# Refining a minibinder against OpuCA

A methionine offers its flexible, oily side chain from a helix of OpuCA, the carnitine transport ATP-binding protein from Gammaproteobacteria. It belongs to a site that combines hydrophobic surface with lysines, arginines and histidines.

Target sequence: MTHLVSDLMTPDPFAISAQNTLHDAHNLMKEKNVRHIPVINEHGGLVGMLTQKIMIAQVMNIMANYSASALERKEKQTKVVDIMATDFTSISPEQPLHEVAKFFVENRHGCMPVVDKDNNLVGILTSSDFVRLAAALLS

Starting binder, 84 residues: DEEDEEDEDEEIEEAVFYFFIFLDRFGFGLDSIETLAELHDDVEDLYEDKKEDPNANPKVIKVYKYVLQSLQQKLIEKIKEESQ

The predicted pose of the binder on its target:
């Protein structure tokens, strides 16, 4: 039996607007315990990704240019659209899992947004999802 | 100059201290081997990138290095805890 991306992905993932702030993104990561947040436009289309690495880099930049006491204020002034990754790779729900699995072997802690043919965000697939699949298969 | 180096070390230690406070405040994973390893790998990538940046502030590079060392120690300690 062939497993598709849609069989393993988290559907309807938490996402953030490109017009939200860095502060909003940090709160979402904390509150929902997520390390990667897809960024969508006003039409639900995928336009970017926020990663833990990006967030760390922004904190370091703010601290280097300002102070620790200014961090929260500067995070509220920083728009997601200005810091998000745009060079991400997306996948489709109809793709076989074996086609995308090698990405997660080569990219520890990887995350791939899942989009439909119109670029609407429909899911997210992570390395942890593959660990859960392996655990289910080996039981 | 030894006095200047000591002042720089204090600034670096302060920056690292606030960095870890920030991580804790926003829930960046200090509580499991998986989350510590992911954080370590991300900081390592940033450190290596910053070292190649000719415009990088040397103090920032040192902060990344110290944070990375601290994360390595935390990861070792967590592995020991869970192996018992």
């Amino acid at each position: 039996m062939t497993h598709l991306v849609s069989d393993l992905m988290t559907p309807d993932p938490f996402a953030i607007s490109a017009q939200n702030t860095l502060h909003d993104a940090h709160n979402l990561m904390k509150e929902k315990n997520v390390r990667h947040i897809p960024v969508i436009n006003e039409h639900g289309g995928l336009v970017g990704m926020l990663t833990q690495k990006i967030m760390i880099a922004q904190v370091m930049n703010i601290m280097a240019n300002y102070s620790a006491s200014a961090l929260e204020r500067k995070e509220k002034q920083t728009k997601v659209v200005d810091i998000m990754a745009t060079d991400f790779t997306s996948i489709s729900p109809e793709q076989p899992l074996h086609e995308v699995a090698k990405f997660f072997v080569e990219n520890r802690h990887g995350c791939m947004p899942v989009v439909d043919k119109d670029n609407n965000l429909v899911g997210i697939l992570t390395s942890s999802d593959f660990v859960r699949l392996a655990a289910a298969l080996l039981s | 100059d030894e006095e200047d180096e000591e002042d720089e070390d204090e600034e670096i230690e302060e920056a690292v201290f606030y960095f870890f406070i920030f991580l804790d405040r926003f829930g960046f994973g200090l509580d499991s081997i998986e989350t510590l390893a992911e954080l370590h790998d991300d900081v390592e990538d940033l450190y290596e990138d910053k070292k190649e940046d000719p415009n990088a502030n040397p103090k920032v590079i040192k902060v990344y290095k110290y944070v990375l060392q601290s994360l390595q120690q935390k990861l070792i300690e967590k592995i020991k805890e869970e192996s018992q």

All structures and binding effects here come from computation, with none measured experimentally.

That methionine, target Met60, initially meets Phe19 on the binder's first helix and Val63 and Tyr64 on its third. The binder's second helix brings Asp42, Asp45 and Leu46 against target Lys53. Each step mutates the baseline, meaning the best design so far, and is compared with it.

## Step 1: Phe22Ile and Arg25Asn

What happens when Phe22Ile and Arg25Asn shorten two side chains on the first helix?

Prediction: The pair is computed to be neutral, so the baseline stays.

Binder Ile22 keeps the phenylalanine's contacts with target Val59 and Leu71 but loses His26. Binder Asn25 only grazes target Lys30, with which arginine had a backbone hydrogen bond. The lost interactions appear dispensable in this combination.

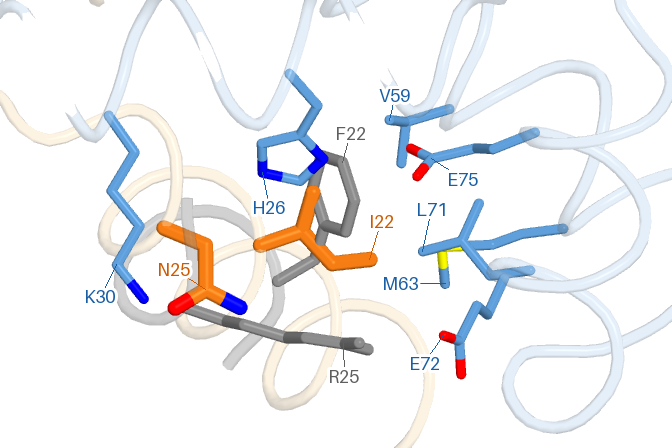
Phe22Ile and Arg25Asn near target His26, Lys30, Val59 and Leu71, with old side chains gray, new ones orange and target residues blue. Here and below, any dashes link polar atoms that lie close in one sampled model; only those that persist from model to model count as bonds in the text.

## Step 2: Phe28Thr and Thr35Leu

How does the binder respond to Phe28Thr in its first loop and Thr35Leu on its second helix?

Prediction: Little change is expected, and neither mutation is kept.

Binder Phe28 rests against target His26, Met29, Gln52 and Met55, whereas threonine merely brushes Arg35 and Gln52. Meanwhile, binder Leu35 settles against target Arg35, and binder Asp24 and Arg25 gain salt bridges to target Lys30 and Glu75, respectively. These gains may offset the missing ring.

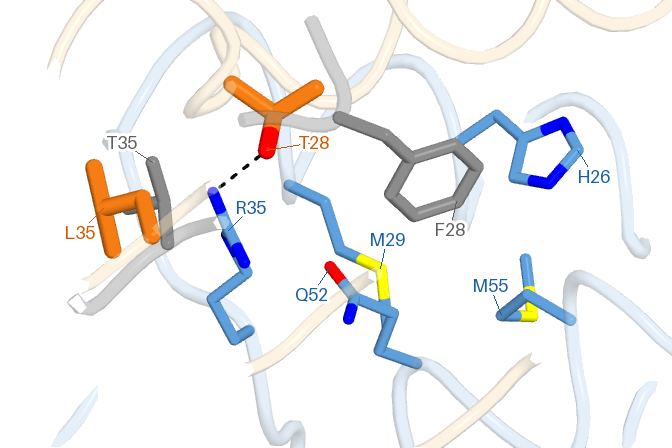
Phe28Thr and Thr35Leu beside target His26, Met29, Arg35, Gln52 and Met55.

## Step 3: Arg25Lys and Leu46Tyr

What follows from Arg25Lys on the first helix together with Leu46Tyr on the second?

Prediction: This combination is computed to be strongly unfavorable and is discarded.

Binder Lys25 preserves the backbone hydrogen bond with target Lys30. Binder Leu46 fits against target Lys53, Ile56 and Ala57, but tyrosine retains only Ala57. A poor fit for the bulky ring is a plausible cause, although the paired mutations prevent a firm assignment.

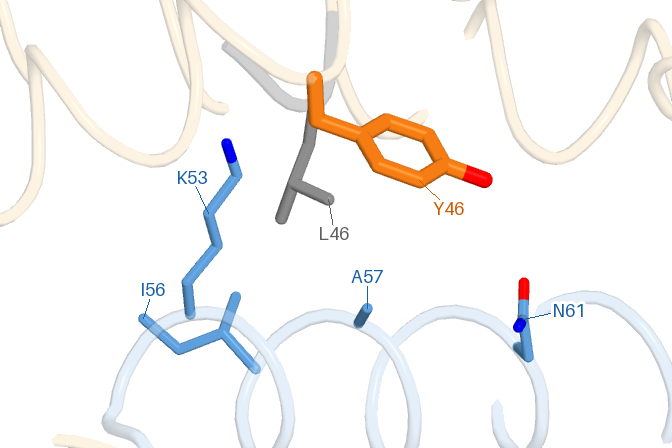
Leu46Tyr with target Lys53, Ile56, Ala57 and Asn61.

## Step 4: Glu38Asp

Does shortening an acid on the second helix, through Glu38Asp, matter?

Prediction: It is expected to make little difference, and the baseline stands.

Binder Asp38 lies against target His109, as glutamate does, and adds a hydrogen bond to it. An extra bond need not bring a net gain, since polar groups must give up water to pair with each other.

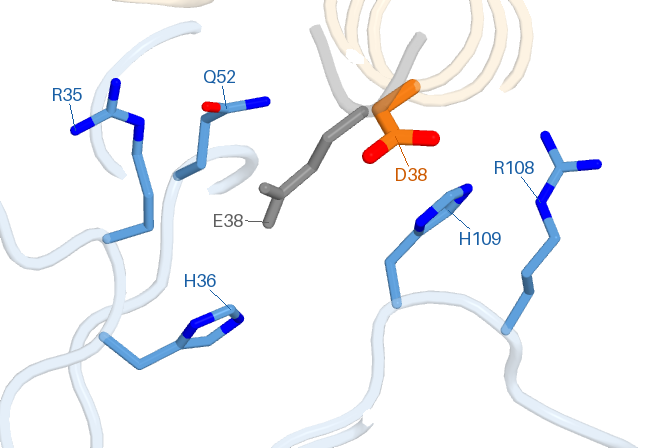
Glu38Asp among target Arg35, Gln52, Arg108 and His109.

## Step 5: Asp42Tyr and Tyr64Trp

How do larger side chains fare, with Asp42Tyr on the second helix and Tyr64Trp on the third?

Prediction: Together they are expected to hurt, so both are dropped.

Binder Tyr42 still touches target Gln52 and Lys53 but lacks aspartate's hydrogen bond to Gln52. The neighboring salt bridge from binder Asp41 to target Arg108 also disappears. Binder Trp64 keeps target Met60, adds Ala57 and hydrogen-bonds to Asn61. The polar losses may outweigh that added contact, though neither mutation is tested alone.

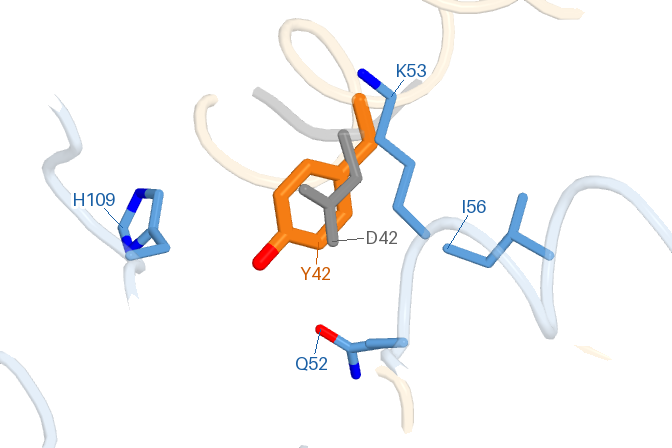
Asp42Tyr near target Gln52, Lys53, Ile56 and His109.

## Step 6: Phe22Tyr and Leu46Gln

What comes of adding polar groups to the first two helices through Phe22Tyr and Leu46Gln?

Prediction: The computed effect is unfavorable, leaving the baseline in place.

Binder Tyr22 retains the ring's contacts, reaches target Met63 and hydrogen-bonds to His26 and Glu75. Binder Gln46 bonds to the target backbone at Lys53 and Ala57 but loses Ile56. Tyrosine at this position also loses Ile56, suggesting that leucine's hydrophobic fit is hard to replace.

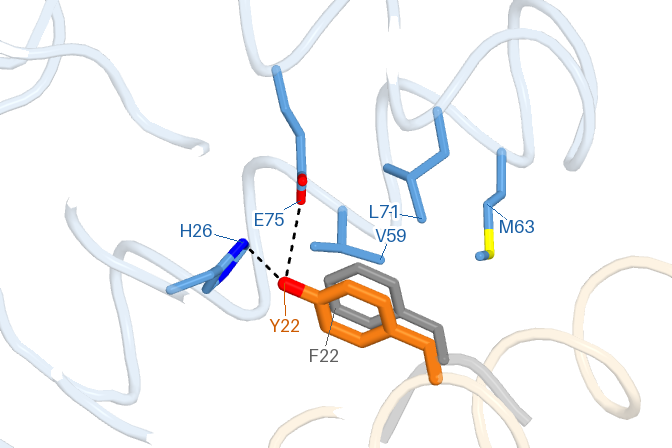
Phe22Tyr with target His26, Val59, Met63, Leu71 and Glu75.

## Step 7: Arg25Lys and Phe26Ile

What if Arg25Lys is paired with Phe26Ile, next door on the first helix?

Prediction: The design is computed to be about level with the baseline, which is retained.

Binder Lys25 again keeps the backbone hydrogen bond with target Lys30, and binder Ile26 takes over the ring's contact with target His26. Lysine's apparent harmlessness here points further toward Leu46Tyr as the problem in step 3.

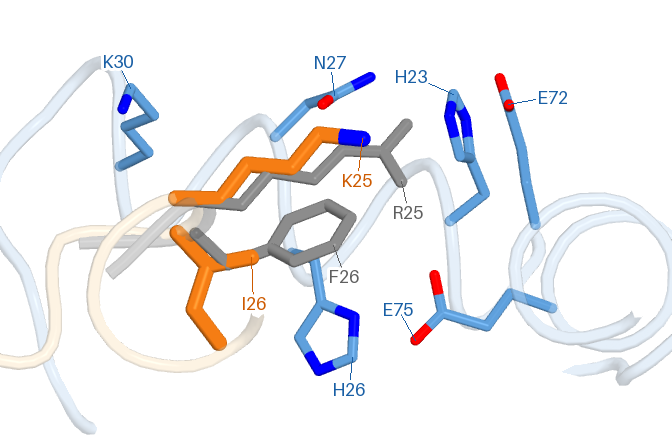
Phe26Ile and Arg25Lys near target His26, Asn27 and Lys30.

## Step 8: Glu38Ser and Asp49Glu

Where do Glu38Ser and Asp49Glu, both on the second helix, leave the design?

Prediction: They are expected to help, and both enter the baseline.

Binder residue 38 trades glutamate's contact with target His109 for serine's hydrogen bond to Gln52. Binder residue 49 has no lasting target contact as either acid. A small, uncharged hydroxyl may suit the space beside the target's amide, but a contribution from Asp49Glu cannot be excluded.

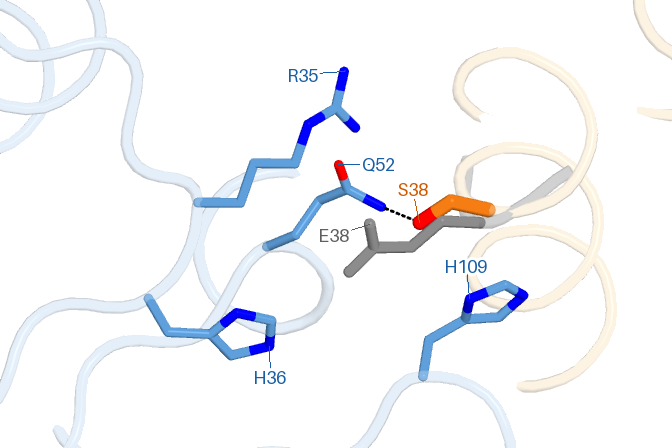
Glu38Ser beside target Arg35, His36, Gln52 and His109.

## Step 9: Arg25Asp and Asn57Gln

What is the effect of reversing a first-helix charge with Arg25Asp, alongside Asn57Gln in the second loop?

Prediction: The pair is computed to be favorable and is carried forward.

In this baseline, binder Arg25 scarcely reaches target Lys30, another positive residue. Aspartate forms a salt bridge with it. Binder Gln57 just skims target Asn65, where asparagine has no persistent contact. Charge complementarity is the likelier explanation, consistent with the lack of gain from asparagine or lysine at position 25, though it is not isolated.

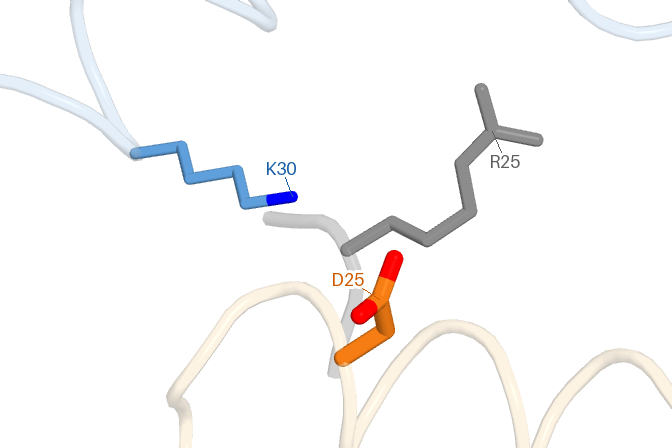
Arg25Asp with target Lys30.

## Step 10: Phe22Pro and Phe28Met

How does the design take Phe22Pro in the first helix and Phe28Met in the following loop?

Prediction: They are expected to hurt badly, and neither is adopted.

Binder Pro22 touches target Val59 and Leu71 but loses His26, while binder Met28 keeps target Gln52 and loses Arg35. Isoleucine at position 22 gives up the same histidine without evident cost, so proline's tendency to disrupt helices is a more convincing suspect. The loop mutation may add to the damage.

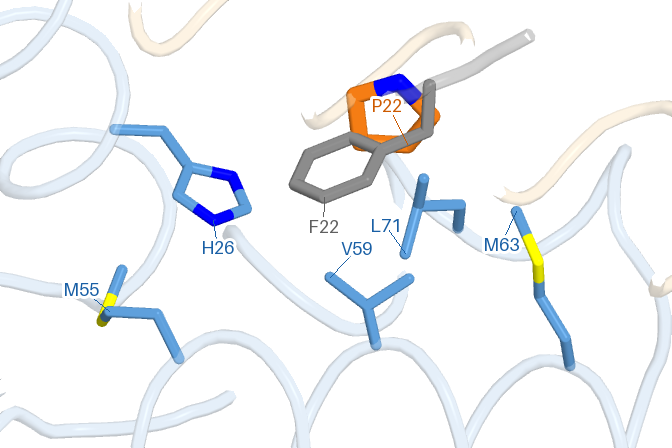
Phe22Pro among target His26, Met55, Val59, Met63 and Leu71.

## Step 11: Phe19Tyr

What does one added hydroxyl, from Phe19Tyr, do on the first helix?

Prediction: This mutation is computed to be unfavorable, so phenylalanine stays.

Binder Phe19 nestles among target Ile56, Val59, Met60 and Met63. Tyrosine exchanges the packing against Ile56 for a hydrogen bond to its backbone, keeping the other partners. Placing a hydroxyl in such oily surroundings probably costs more than the bond returns.

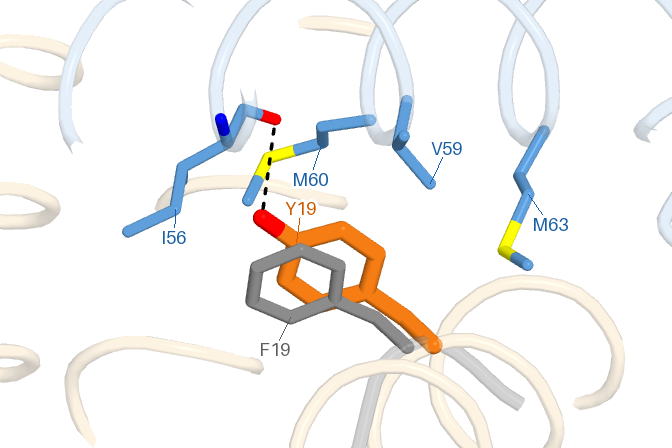
Phe19Tyr with target Ile56, Val59, Met60 and Met63.

## Step 12: Asp42Ser

How does Asp42Ser on the second helix compare with the baseline?

Prediction: The swap is expected to hurt and is set aside.

Like aspartate, binder Ser42 hydrogen-bonds to target Gln52 and touches Lys53, so the local contacts do not explain the result. Elsewhere, binder Phe19 loses target Met63. Both serine and the earlier tyrosine remove a negative charge beside the target's lysine, which suggests that this charge matters.

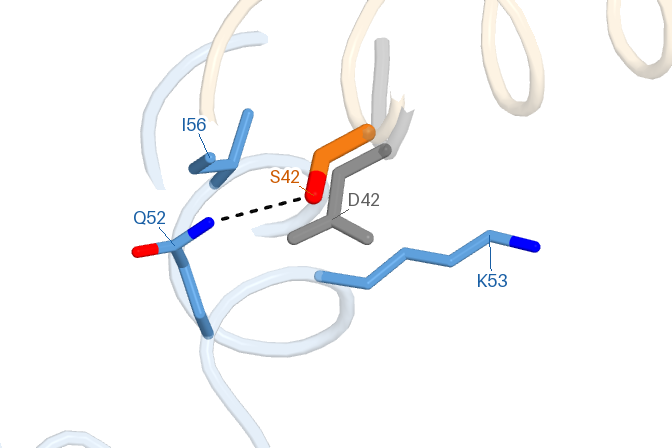
Asp42Ser near target Gln52, Lys53 and Ile56.

## Step 13: Ala37Leu

Does extra hydrophobic bulk from Ala37Leu, on the second helix, change anything?

Prediction: No appreciable shift is computed, and alanine remains.

Binder Ala37 makes only glancing contact with target His109. Leucine extends toward target Arg108 as well but hardly engages either residue. The position seems too peripheral for the larger side chain to count.

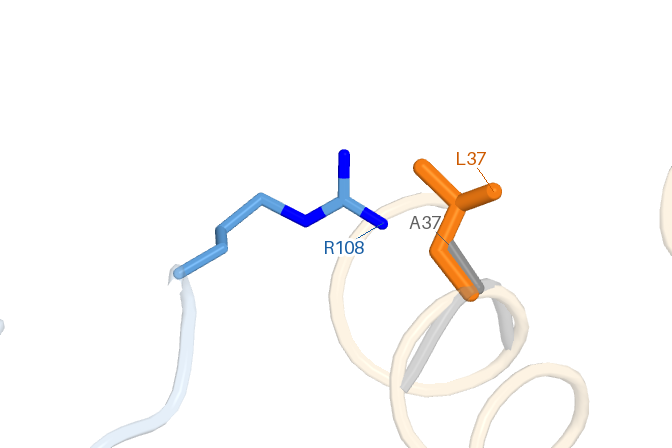
Ala37Leu beside target Arg108.

## Step 14: Tyr18Ala and Lys50Ala

What results from trimming side chains with Tyr18Ala on the first helix and Lys50Ala on the second?

Prediction: The pair is expected neither to help nor to hurt, so the baseline holds.

Binder Ala18 keeps target Met63 but loses Ala68, and binder residue 50 gives up a faint touch on target Asn61. Elsewhere, binder Gln57 and Lys59 gain hydrogen bonds as some third-helix contacts vanish. Either the trimmed side chains contribute little or the rearrangement compensates.

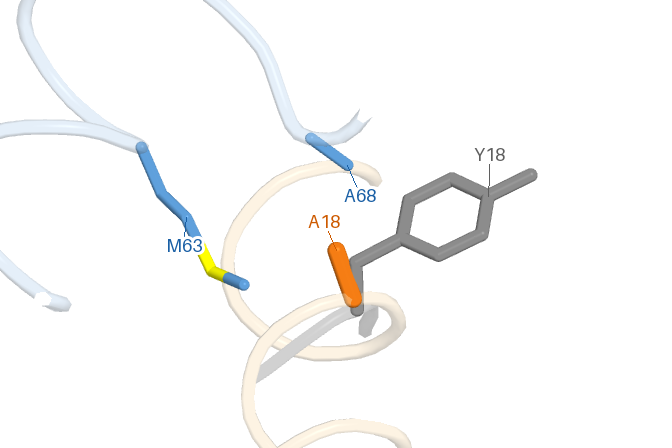
Tyr18Ala with target Met63 and Ala68.

## Step 15: Phe22Glu and Val67Thr

How do the polar replacements Phe22Glu and Val67Thr play out on the first and third helices?

Prediction: Their computed effect is roughly neutral, and they are not retained.

Binder Glu22 leaves target His26 and lies along Val59, Met63 and Leu71, perhaps using the nonpolar stem of its side chain. Binder Thr67, similar in shape to valine, keeps target Met60. Position 22 again appears able to do without a ring.

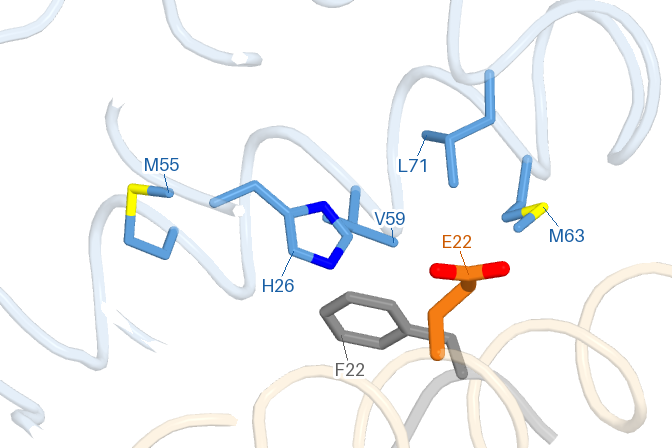
Phe22Glu near target His26, Val59, Met63 and Leu71.

## Step 16: Phe26Met

What happens when Phe26Met puts a flexible chain near the end of the first helix?

Prediction: The mutation is computed to be favorable and joins the baseline.

Binder Phe26 contacts target His26, Met29 and Lys30, while methionine keeps only His26 and Met29. Contacts alone therefore do not account for the gain. An unbranched, pliable chain may fit this surface more comfortably than a rigid ring or the branched isoleucine of step 7.

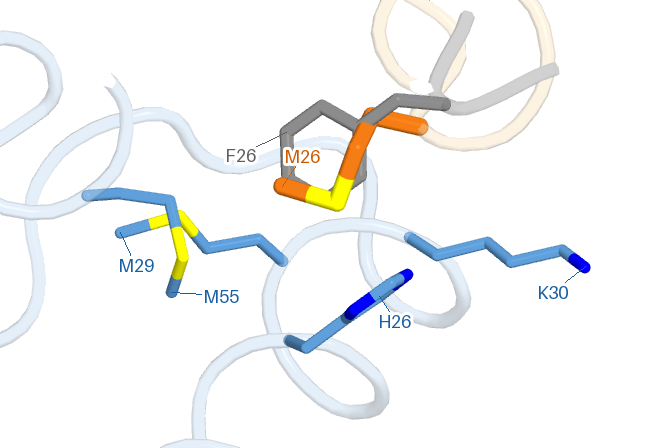
Phe26Met among target His26, Met29, Lys30 and Met55.

## Step 17: Phe28Ile and Val60Ile

What do Phe28Ile in the first loop and Val60Ile on the third helix bring?

Prediction: The combination is expected to hurt, so the baseline is unchanged.

Binder Ile28 keeps target Gln52 but loses Arg35, while binder Ile60 meets target Ala64 just as valine does. Binder Val63 loses target Ala64, and binder Tyr64 loses its hydrogen bond to target Asn61. Either reduced loop contact or a disturbed third helix could be responsible.

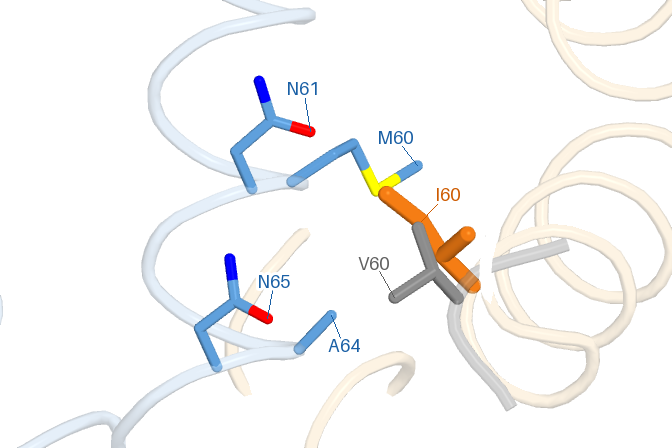
Val60Ile near target Met60, Asn61, Ala64 and Asn65.

## The resulting design

The best design comes from step 16 and carries Arg25Asp, Phe26Met, Glu38Ser, Asp49Glu and Asn57Gln. It is computed to be far more favorable than the start, and its interface is predicted with confidence.

Final sequence: DEEDEEDEDEEIEEAVFYFFIFLDDMGFGLDSIETLASLHDDVEDLYEEKKEDPNAQPKVIKVYKYVLQSLQQKLIEKIKEESQ

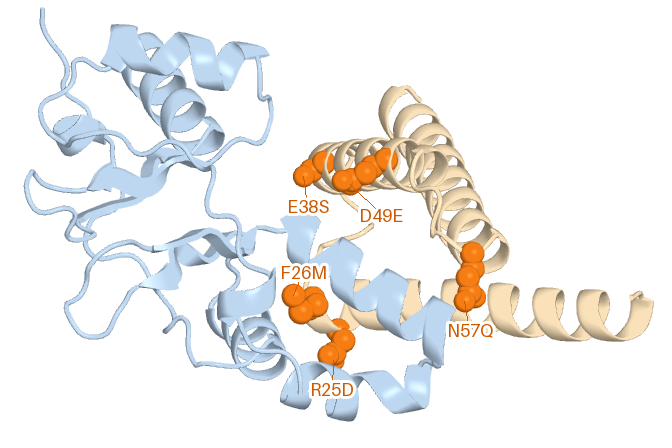
The whole final complex, with the target pale blue, the binder pale orange and side chains that differ from the start as orange spheres.

## What this target wants from a binder

The predictions favor nonpolar side chains against the target's hydrophobic helix face. Binder Phe19 covers target Ile56, Val59, Met60 and Met63, and binder Leu46 fits against target Lys53, Ile56 and Ala57. Binder Val43, Tyr64 and Val67 complete the packing around target Met60. Against target His26 and Met29, a flexible methionine is preferred at binder position 26.

Around this core, the favored design pairs acids with the target's positive charges: binder Asp25 with Lys30, Asp41 with Arg108, and Asp42 and Asp45 with Lys53. Binder Ser38 and Asp42 supply hydrogen bonds to target Gln52. Among these polar choices, only Asp42 is supported by a mutation made alone.

The predictions argue against a hydroxyl on binder Phe19 or loss of the charge at 42. Less certainly, because the mutations come in pairs, they disfavor proline at 22 and bulky or polar replacements at 46. Binder Phe28 is worth keeping, although threonine is tolerated there alongside Thr35Leu. Binder positions 18 and 37 appear forgiving, and extra hydrogen bonds offer no predicted advantage when they displace packing against target Ile56.